Student: What is the starting design, and how does it sit on its target?

The target, a Brix domain-containing protein from Acidianus: MEEEKIARLLINLFPPQEKENLNIFVHKNEFIVINADLSNKKIRKYKGKVIKSKIVFSSERGPQLSINTRHIKNTLMPNKIGEFKEYSVWTSSNNKEPFILPLYELVKE

The starting nanobody: QVQLQESGGGLVQAGGSLRLSCAASGSISDDDVVTWYRQAPGKQREWVATMFSADNFNYASSVEGRFTLSRDNAKNTVYLQMNSLKPEDTAVYYCNLINEDGDYWGQGTQVTVSS

The predicted pose of the binder on its target:
């Protein structure tokens, strides 16, 4: 699956009010999502992979969840904003700012 | 189509160690996701740890630092090394595998930690 398709699935997985907070890191079929609501000082990290028609993921120290991609409405397009290590980096189409350096430190792990 | 068999459970004193195995009837690919759950009598099933790949793990906070996932591709087996065991770790441990074809479960292995 192309990395752009994975990024698109991931931005459309989250509620509308959270999409602008997302930085999505993709390498092959694996991903890390940083959901950073900096105004409320809340940062959530998710990691997982896309296996064919399934997204299998978890929050940091949270249980694994699985969702079928057919249940995701792919309305927003992702914007590629760069590269970091082996990852391509993506945001939602309504997020025009470059990624924040502290967020990159969260994906080191 | 994939059959999973857990093993390595048993009775151990608090502070002891056990290594659980989850053996698959076919190959375990690095694209497969392997997860351990546990369930104590009268309680809901609890997530323990997930292996997203050979180098990508996630642990429940209650077990982090004590439990370690690993895999042996030659044996199509994923391991859960459990150290510093506590009575609260007593449960039936289940292995789950998600691959491109399906979502598969083993039958479980009992772990009992005595005080």
């Amino acid at each position: 699956m192309e990395e752009e398709k994975i990024a698109r699935l991931l931005i459309n997985l989250f509620p509308p009010q959270e999409k602008e907070n997302l930085n999505i890191f993709v390498h092959k079929n694996e991903f890390i999502v940083i959901n950073a609501d900096l105004s409320n000082k809340k940062i959530r990290k998710y990691k997982g992979k896309v296996i064919k028609s399934k997204i299998v993921f978890s929050s940091e120290r949270g249980p694994q969840l699985s969702i079928n991609t057919r249940h995701i409405k792919n309305t927003l397009m992702p914007n590629k904003i760069g590269e970091f290590k082996e990852y391509s980096v993506w945001t939602s189409s309504n997020n025009k700012e470059p990624f924040i350096l502290p967020l990159y430190e969260l994906v080191k792990e | 189509q994939v059959q999973l068999q857990e093993s390595g459970g048993g009775l151990v004193q608090a502070g002891g160690s056990l290594r659980l195995s989850c053996a698959a009837s076919g190959s375990i690919s690095d694209d497969d996701v392997v997860t351990w759950y546990r369930q104590a009598p009268g309680k809901q099933r609890e997530w323990v740890a997930t292996m997203f790949s050979a180098d990508n793990f996630n642990y429940a906070s209650s077990v982090e630092g004590r439990f370690t996932l690993s895999r042996d591709n030659a044996k199509n087996t994923v391991y859960l090394q459990m150290n510093s065991l506590k009575p609260e770790d007593t449960a039936v441990y289940y292995c789950n595998l998600i691959n491109e074809d399906g979502d598969y479960w083993g039958q479980g292995t009992q772990v009992t930690v005595s005080s």

Tutor: Every structure and outcome here comes from computational prediction, with no assay behind it. Numbering runs sequentially along each chain.

The nanobody lies against several target strands and nearby loops. In CDR1, Asp30 and Asp31 form backbone hydrogen bonds with target Lys49, and Val33 rests against target Lys49 and Val56. In CDR2, Phe52 covers target Lys47, Gly48, Val56 and Phe57, while Ser53 and Asn56 hydrogen-bond to target Glu30. Framework Trp47 leans on the target loop around Gly62, and CDR3 reaches target Val56 and Lys52.

Student: The first step is Asp30Ser/Val33Phe, both in CDR1. How does it fare?

Tutor: It ranks lower than the start, and no reliable pose emerges. Phenylalanine may be too bulky for valine's place against target Lys49 and Val56, but serine also removes a negative charge near that lysine, so either could be responsible.

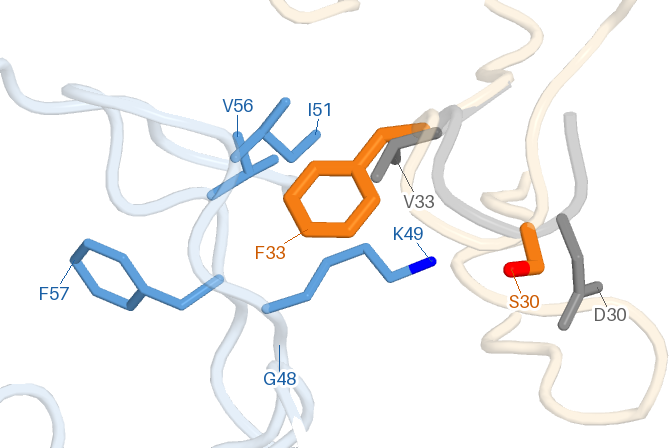
Asp30Ser/Val33Phe overlaid on the earlier pose near target Lys49, Ile51 and Val56, with old side chains gray, new ones orange and target residues blue. Each close-up shows one of several predicted models, with close polar atoms joined by dashes; the discussion ignores those that don't recur across predictions.

Student: What about Asp31Tyr/Asp32Trp, in the same loop?

Tutor: This is expected to hurt. Asp31 has a backbone hydrogen bond with target Lys49, which Asp32 only grazes. With large aromatics there, the placement becomes uncertain, perhaps through crowding or the loss of acids beside a lysine.

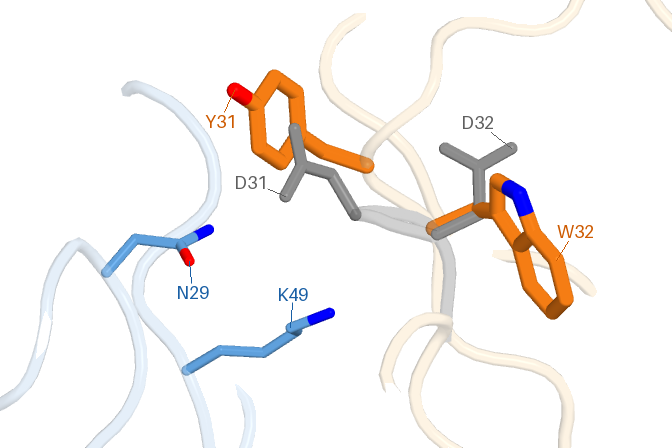
Asp31Tyr/Asp32Trp overlaid on the earlier pose, beside target Asn29 and Lys49.

Student: And Asp31Glu/Gly102Ser, in CDR1 and CDR3?

Tutor: The ranking is about unchanged. Glu31 keeps the charge but gives up the hydrogen bond, merely brushing target Asn29, Lys49 and Ile51. Ser102 skims target Lys54, as glycine does. That particular bond seems dispensable, and the start remains the running best.

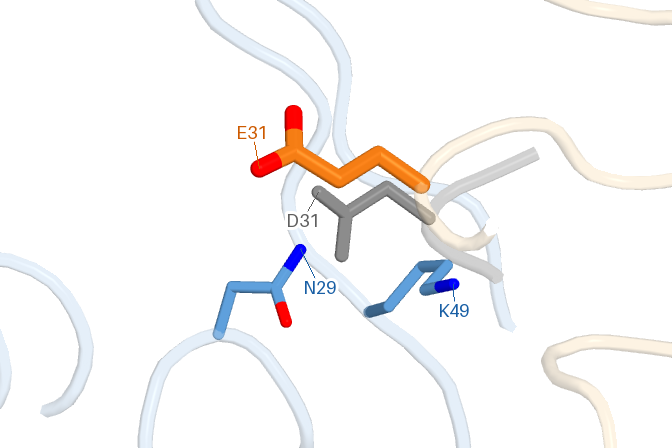
Asp31Glu beside target Asn29 and Lys49.

Student: What does Val33Leu do alone?

Tutor: It ranks lower. Valine fits against target Lys49 and Val56, whereas leucine yields no dependable pose. Both are hydrophobic, so shape is the likely issue: leucine branches one carbon farther from the backbone.

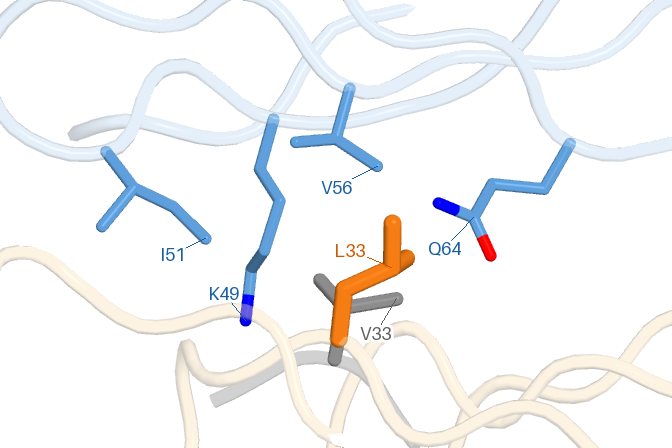
Val33Leu overlaid on the earlier pose, among target Lys49, Ile51, Val56 and Gln64.

Student: Moving to CDR2, how does Asn56Glu/Tyr59Asp go?

Tutor: The pair is expected to hurt, and the binder's position becomes unclear. Asn56 hydrogen-bonds to target Glu30 and Lys47, while Tyr59 just touches target Arg61. A new acid beside Glu30 could be repelled, though losing the tyrosine may also matter.

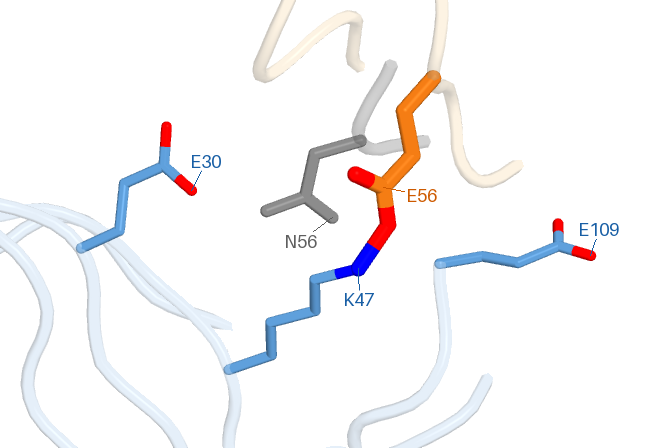
Asn56Glu near target Glu30, Lys47 and Glu109.

Student: Next is Asp31Glu/Phe57Val, spanning CDR1 and CDR2.

Tutor: That ranks lower too, without a trustworthy pose. Glu31 is tolerated alongside Ser102, so suspicion falls on Val57. Binder Phe57 has a backbone hydrogen bond with target Lys47, and its ring may help hold that stretch in place.

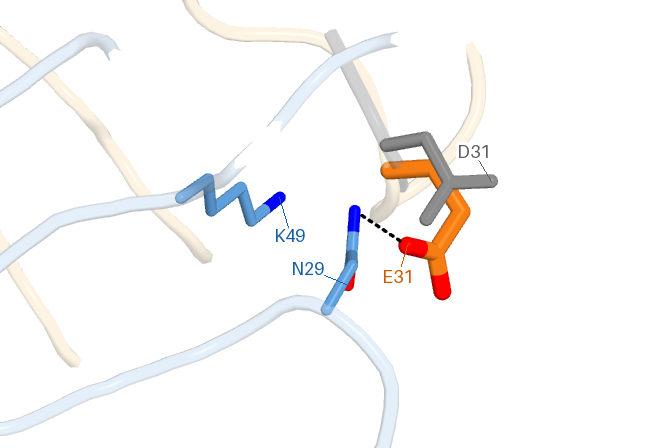
Asp31Glu with target Asn29 and Lys49.

Student: What happens with Phe52Tyr/Asn56Phe, both in CDR2?

Tutor: It ranks far higher and becomes the running best. Tyr52 keeps the backbone hydrogen bond with target Lys49 and now lies against that lysine, Ser58 and Pro63. Phe56 trades asparagine's hydrogen bonds for packing across target Glu30, Lys47, Gly48 and Ser58. A flat ring plausibly suits the surface offered by a glycine and the carbon stems of charged neighbours.

Elsewhere, binder Trp47 gains target Glu60 and Thr50 gains target Pro63, while binder Thr35, Phe57 and Asn58 lose hydrogen bonds. This step cannot divide the credit between the replacements.

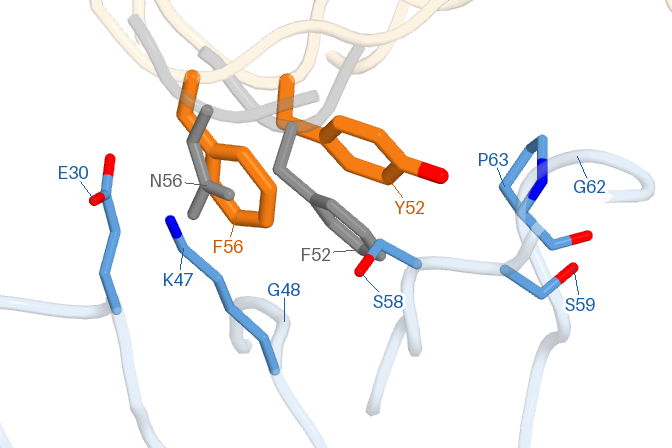
Phe52Tyr/Asn56Phe among target Glu30, Lys47, Gly48, Ser58 and Pro63.

Student: With Tyr52 and Phe56 carried forward, what does Val33Ile do in CDR1?

Tutor: It ranks about level, so valine stays. Isoleucine extends the contact from target Lys49 to Ile51 and Val56, with no evident gain. Like valine, it branches right next to the backbone, which may be why it is tolerated where leucine is not.

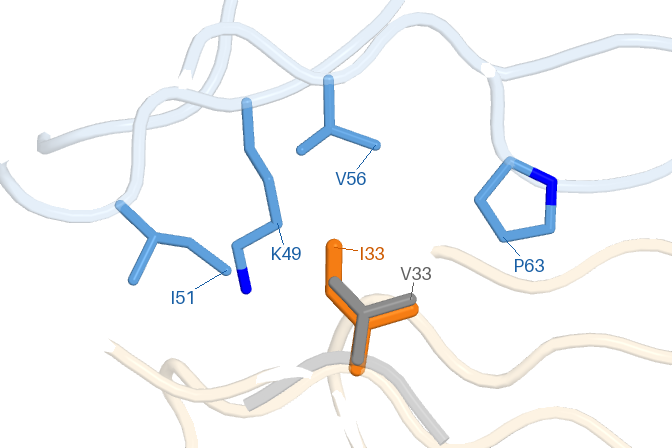
Val33Ile among target Lys49, Ile51, Val56 and Pro63.

Student: And Tyr52Phe/Phe56Ser in CDR2?

Tutor: This ranks lower than the running best. The pose shifts, and Phe52 returns to its starting contacts, but little Ser56 only grazes target Lys47. Binder Phe57 and Asn58 regain hydrogen bonds, while Asn99 loses one and Thr50 leaves target Pro63. The missing ring at 56 is a plausible cause, though it is not isolated.

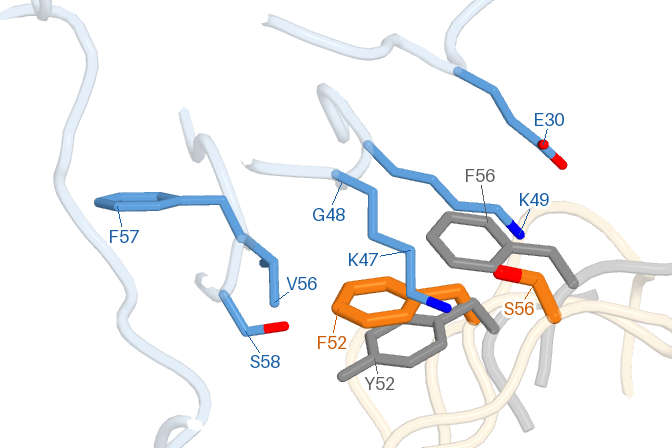
Tyr52Phe/Phe56Ser near target Glu30, Lys47, Gly48, Lys49 and Val56.

Student: How about Phe56Asn/Asn99Thr, in CDR2 and CDR3?

Tutor: It is expected to hurt. Thr99 preserves the backbone hydrogen bond with target Lys54, while Asn56 swaps broad packing for a hydrogen bond to target Glu30. The visible loss is at 56, which suggests that covering this patch is worth more than bonding to it.

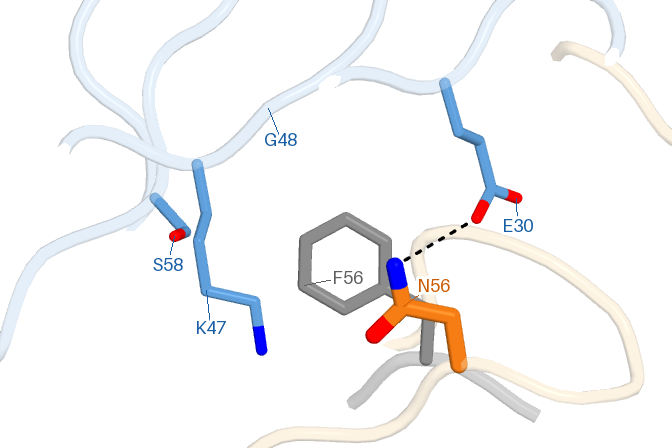
Phe56Asn beside target Glu30, Lys47, Gly48 and Ser58.

Student: What of Thr35Ser/Thr50Tyr, in CDR1 and CDR2?

Tutor: That ranks far lower. Both threonines rest against target Pro63, and the variant has no convincing pose. Tyrosine may be too large so close to that loop, but the simultaneous loss of a methyl at 35 leaves the cause open.

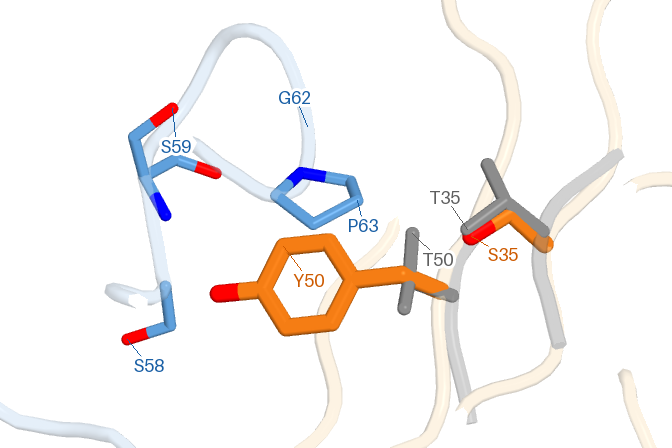
Thr35Ser/Thr50Tyr overlaid on the earlier pose, by target Ser58, Ser59, Gly62 and Pro63.

Student: And Ser53Glu alone, in CDR2?

Tutor: It is expected to hurt a great deal. Serine hydrogen-bonds to target Glu30, and with glutamate the placement is no longer reliable. Presumably, exchanging a small donor for a longer acid both removes the bond and brings like charges together.

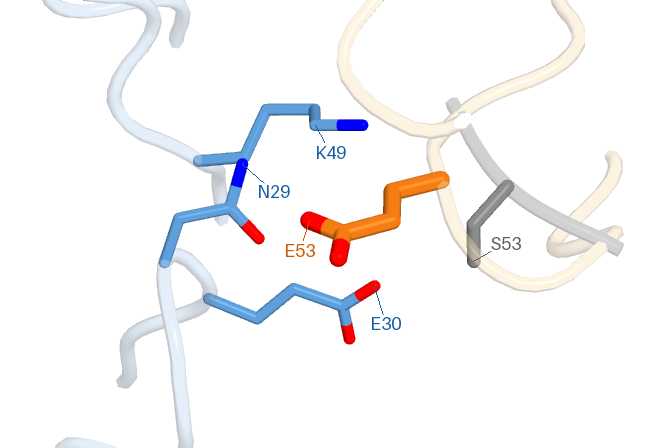
Ser53Glu overlaid on the earlier pose, near target Asn29, Glu30 and Lys49.

Student: What does Phe56Leu do?

Tutor: It ranks far lower, and no clear pose remains. Since this is the only replacement, it shows that Phe56 matters in this design. Hydrophobicity seems insufficient: branched leucine probably cannot lie across target Lys47 and Gly48 as a flat ring does.

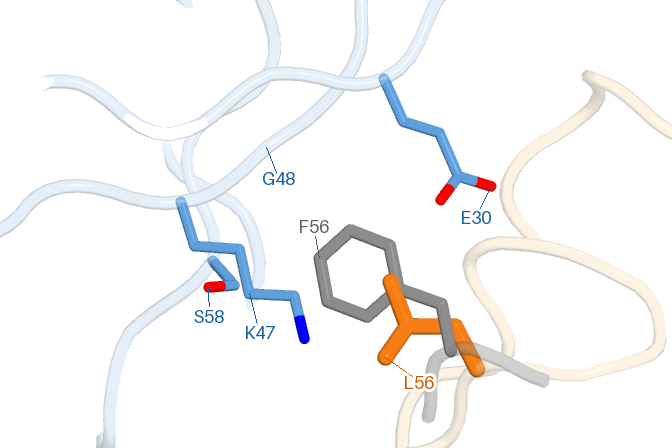
Phe56Leu overlaid on the earlier pose, against target Glu30, Lys47, Gly48 and Ser58.

Student: Then Phe56Asp/Asp103Arg, in CDR2 and CDR3?

Tutor: The ranking falls far below the running best, with the pose unresolved. Asp56 removes the ring and would put an acid near target Glu30. Asp103 has only slight contact with target Leu65, so position 56 is the likelier cause, though the charge reversal may contribute.

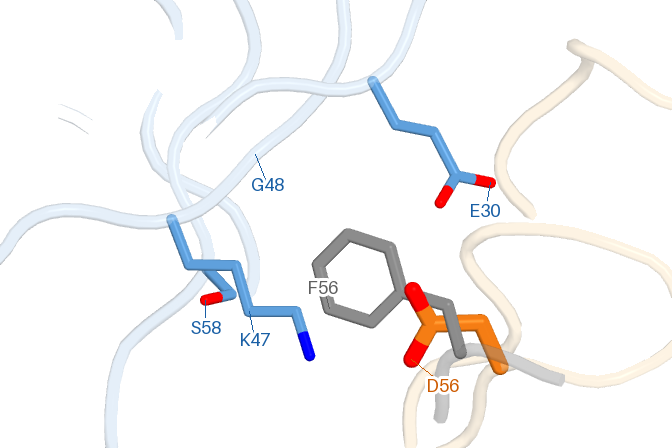
Phe56Asp overlaid on the earlier pose, by target Glu30, Lys47, Gly48 and Ser58.

Student: How does Thr50Glu/Asn58His fare, within CDR2?

Tutor: It ranks far lower. Thr50 sits against target Pro63, and Asn58 hydrogen-bonds to the backbone of target Ser59. The variant cannot be placed with confidence, perhaps because a buried charge or a bulkier ring fits poorly against this loop.

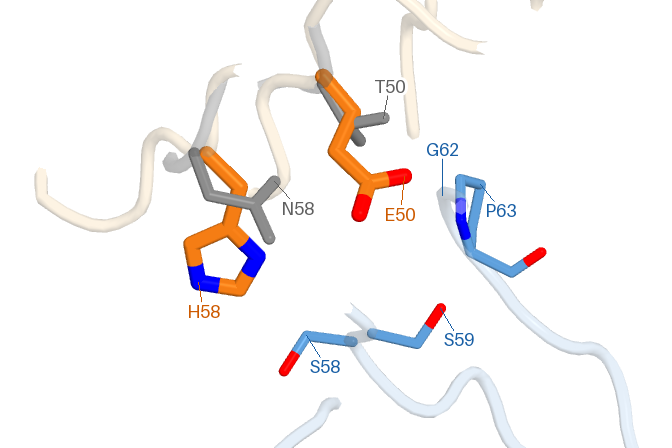
Thr50Glu/Asn58His overlaid on the earlier pose, near target Ser58, Ser59, Gly62 and Pro63.

Student: And Val33Arg/Glu100Val, in CDR1 and CDR3?

Tutor: These are expected to hurt badly, and they give no credible pose. Arginine would bring a long, positive side chain to valine's spot against target Lys49. Val100 removes an acid lying against target Lys52. Either could be unfavorable beside a lysine.

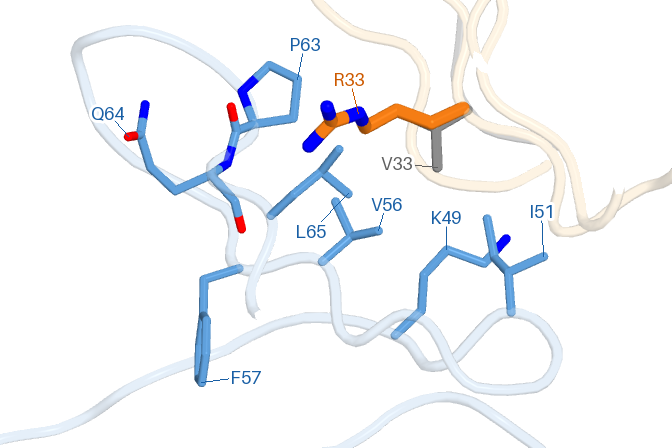
Val33Arg overlaid on the earlier pose, among target Lys49, Ile51, Val56 and Pro63.

Student: What about Tyr52Ile in CDR2?

Tutor: It ranks far lower. Tyrosine spans target Lys49, Ser58 and Pro63 and has a backbone hydrogen bond with Lys49, whereas isoleucine leaves the pose in doubt. Both phenylalanine and tyrosine support a pose here, so an aromatic ring appears important.

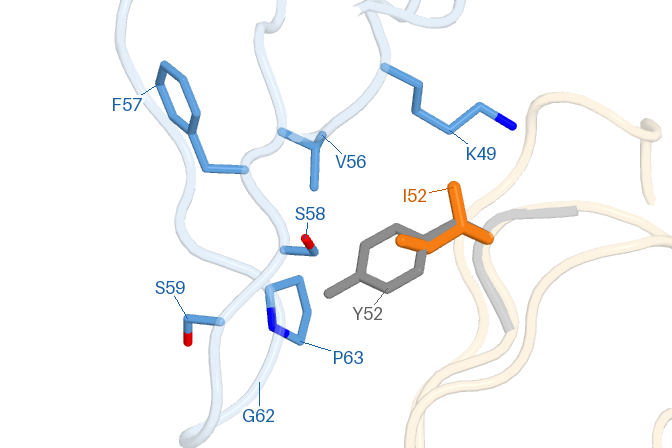
Tyr52Ile overlaid on the earlier pose, near target Lys49, Val56, Ser58 and Pro63.

Student: And Thr35Ser by itself, in CDR1?

Tutor: It ranks higher and becomes the running best. Serine only brushes target Pro63, where threonine presses against it, and binder Phe56 loses contact with target Glu30. These contacts don't explain the gain. The result does point to Tyr50 as the trouble in Thr35Ser/Thr50Tyr.

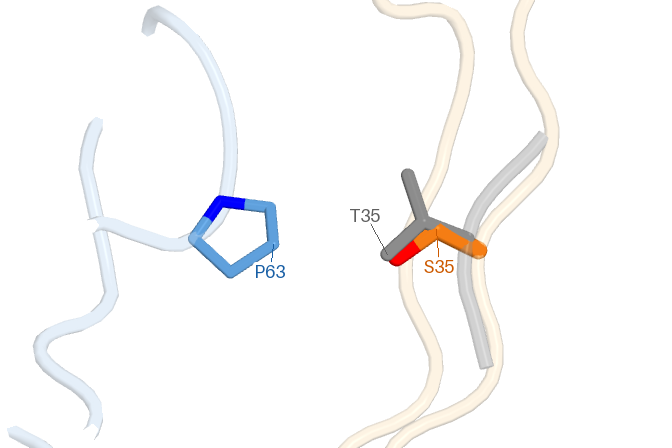
Thr35Ser beside target Pro63.

Student: With Ser35 carried forward, what does Val33Ile/Tyr52Phe do in CDR1 and CDR2?

Tutor: The pair ranks higher and is kept. Ile33 adds target Ile51 and Val56 to its contact with Lys49. Phe52 leaves target Ser58 and Pro63 for Lys47 and Gly48, still touching Lys49 and Val56 and retaining its backbone hydrogen bond.

The pose shifts: binder Ser35 now hydrogen-bonds to target Gln64, and Trp47 leaves target Arg61 while gaining Ser58 and Gln64. Binder Asp31 loses a bond to target Asn29, and Thr50 comes off target Pro63. Isoleucine alone makes no difference in the earlier setting, so the benefit may depend on the combination, but neither replacement can claim it.

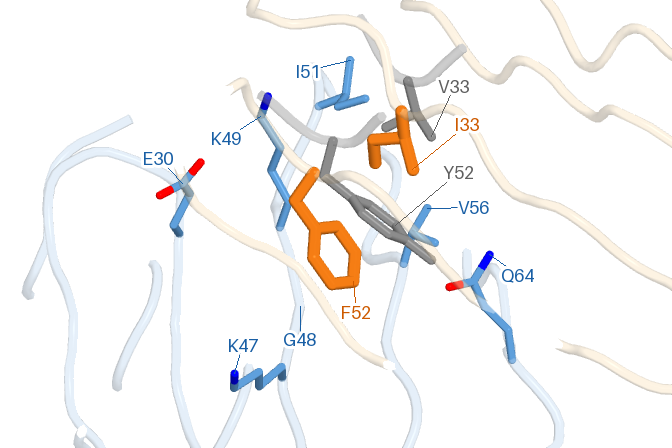
Val33Ile/Tyr52Phe among target Lys47, Gly48, Lys49, Ile51, Val56 and Gln64.

Student: Which design is best overall?

Tutor: That last one, which ranks far higher than the start and has a confidently predicted interface. It carries Val33Ile/Thr35Ser/Asn56Phe, with position 52 back to phenylalanine.

Its sequence is: QVQLQESGGGLVQAGGSLRLSCAASGSISDDDIVSWYRQAPGKQREWVATMFSADFFNYASSVEGRFTLSRDNAKNTVYLQMNSLKPEDTAVYYCNLINEDGDYWGQGTQVTVSS

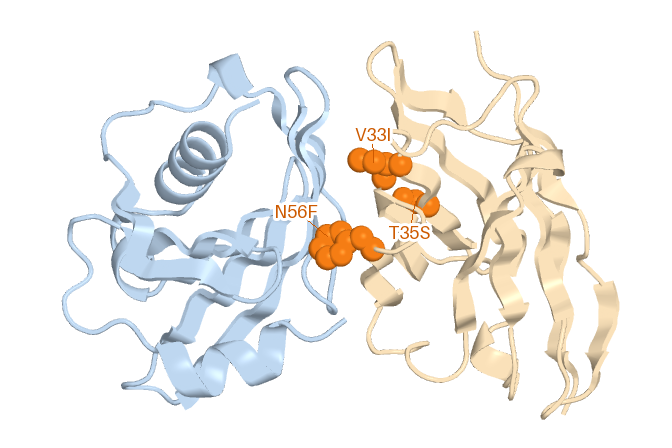
The whole final complex, with the target pale blue, the binder pale orange and side chains that differ from the start as orange spheres.

Student: So what does this target want from a binder?

Tutor: The predictions favor aromatic rings at binder positions 52 and 56. Phe52 covers target Lys47, Gly48, Lys49 and Val56, while Phe56 lies against target Glu30, Ile32 and Lys47. Position 33 suits valine or isoleucine, facing target Lys49, Ile51 and Val56.

Around that core, they favor small hydroxyl side chains: binder Ser53 bonding to target Glu30, and Ser35 and Thr50 bonding to target Gln64. Binder Trp47 and Asn58 hold the region around target Ser58, and CDR3 meets target Lys52, Lys54 and Val56. Backbone hydrogen bonds with target Lys47 and Lys49 complete the fit.

The clearest things to avoid are isoleucine at binder position 52, leucine at 33 or 56, and glutamate at 53. On the weaker evidence of paired replacements, the predictions also disfavor polar or acidic residues in place of Phe56, bulk or charge at 33 and 50, and large aromatics at 31 and 32.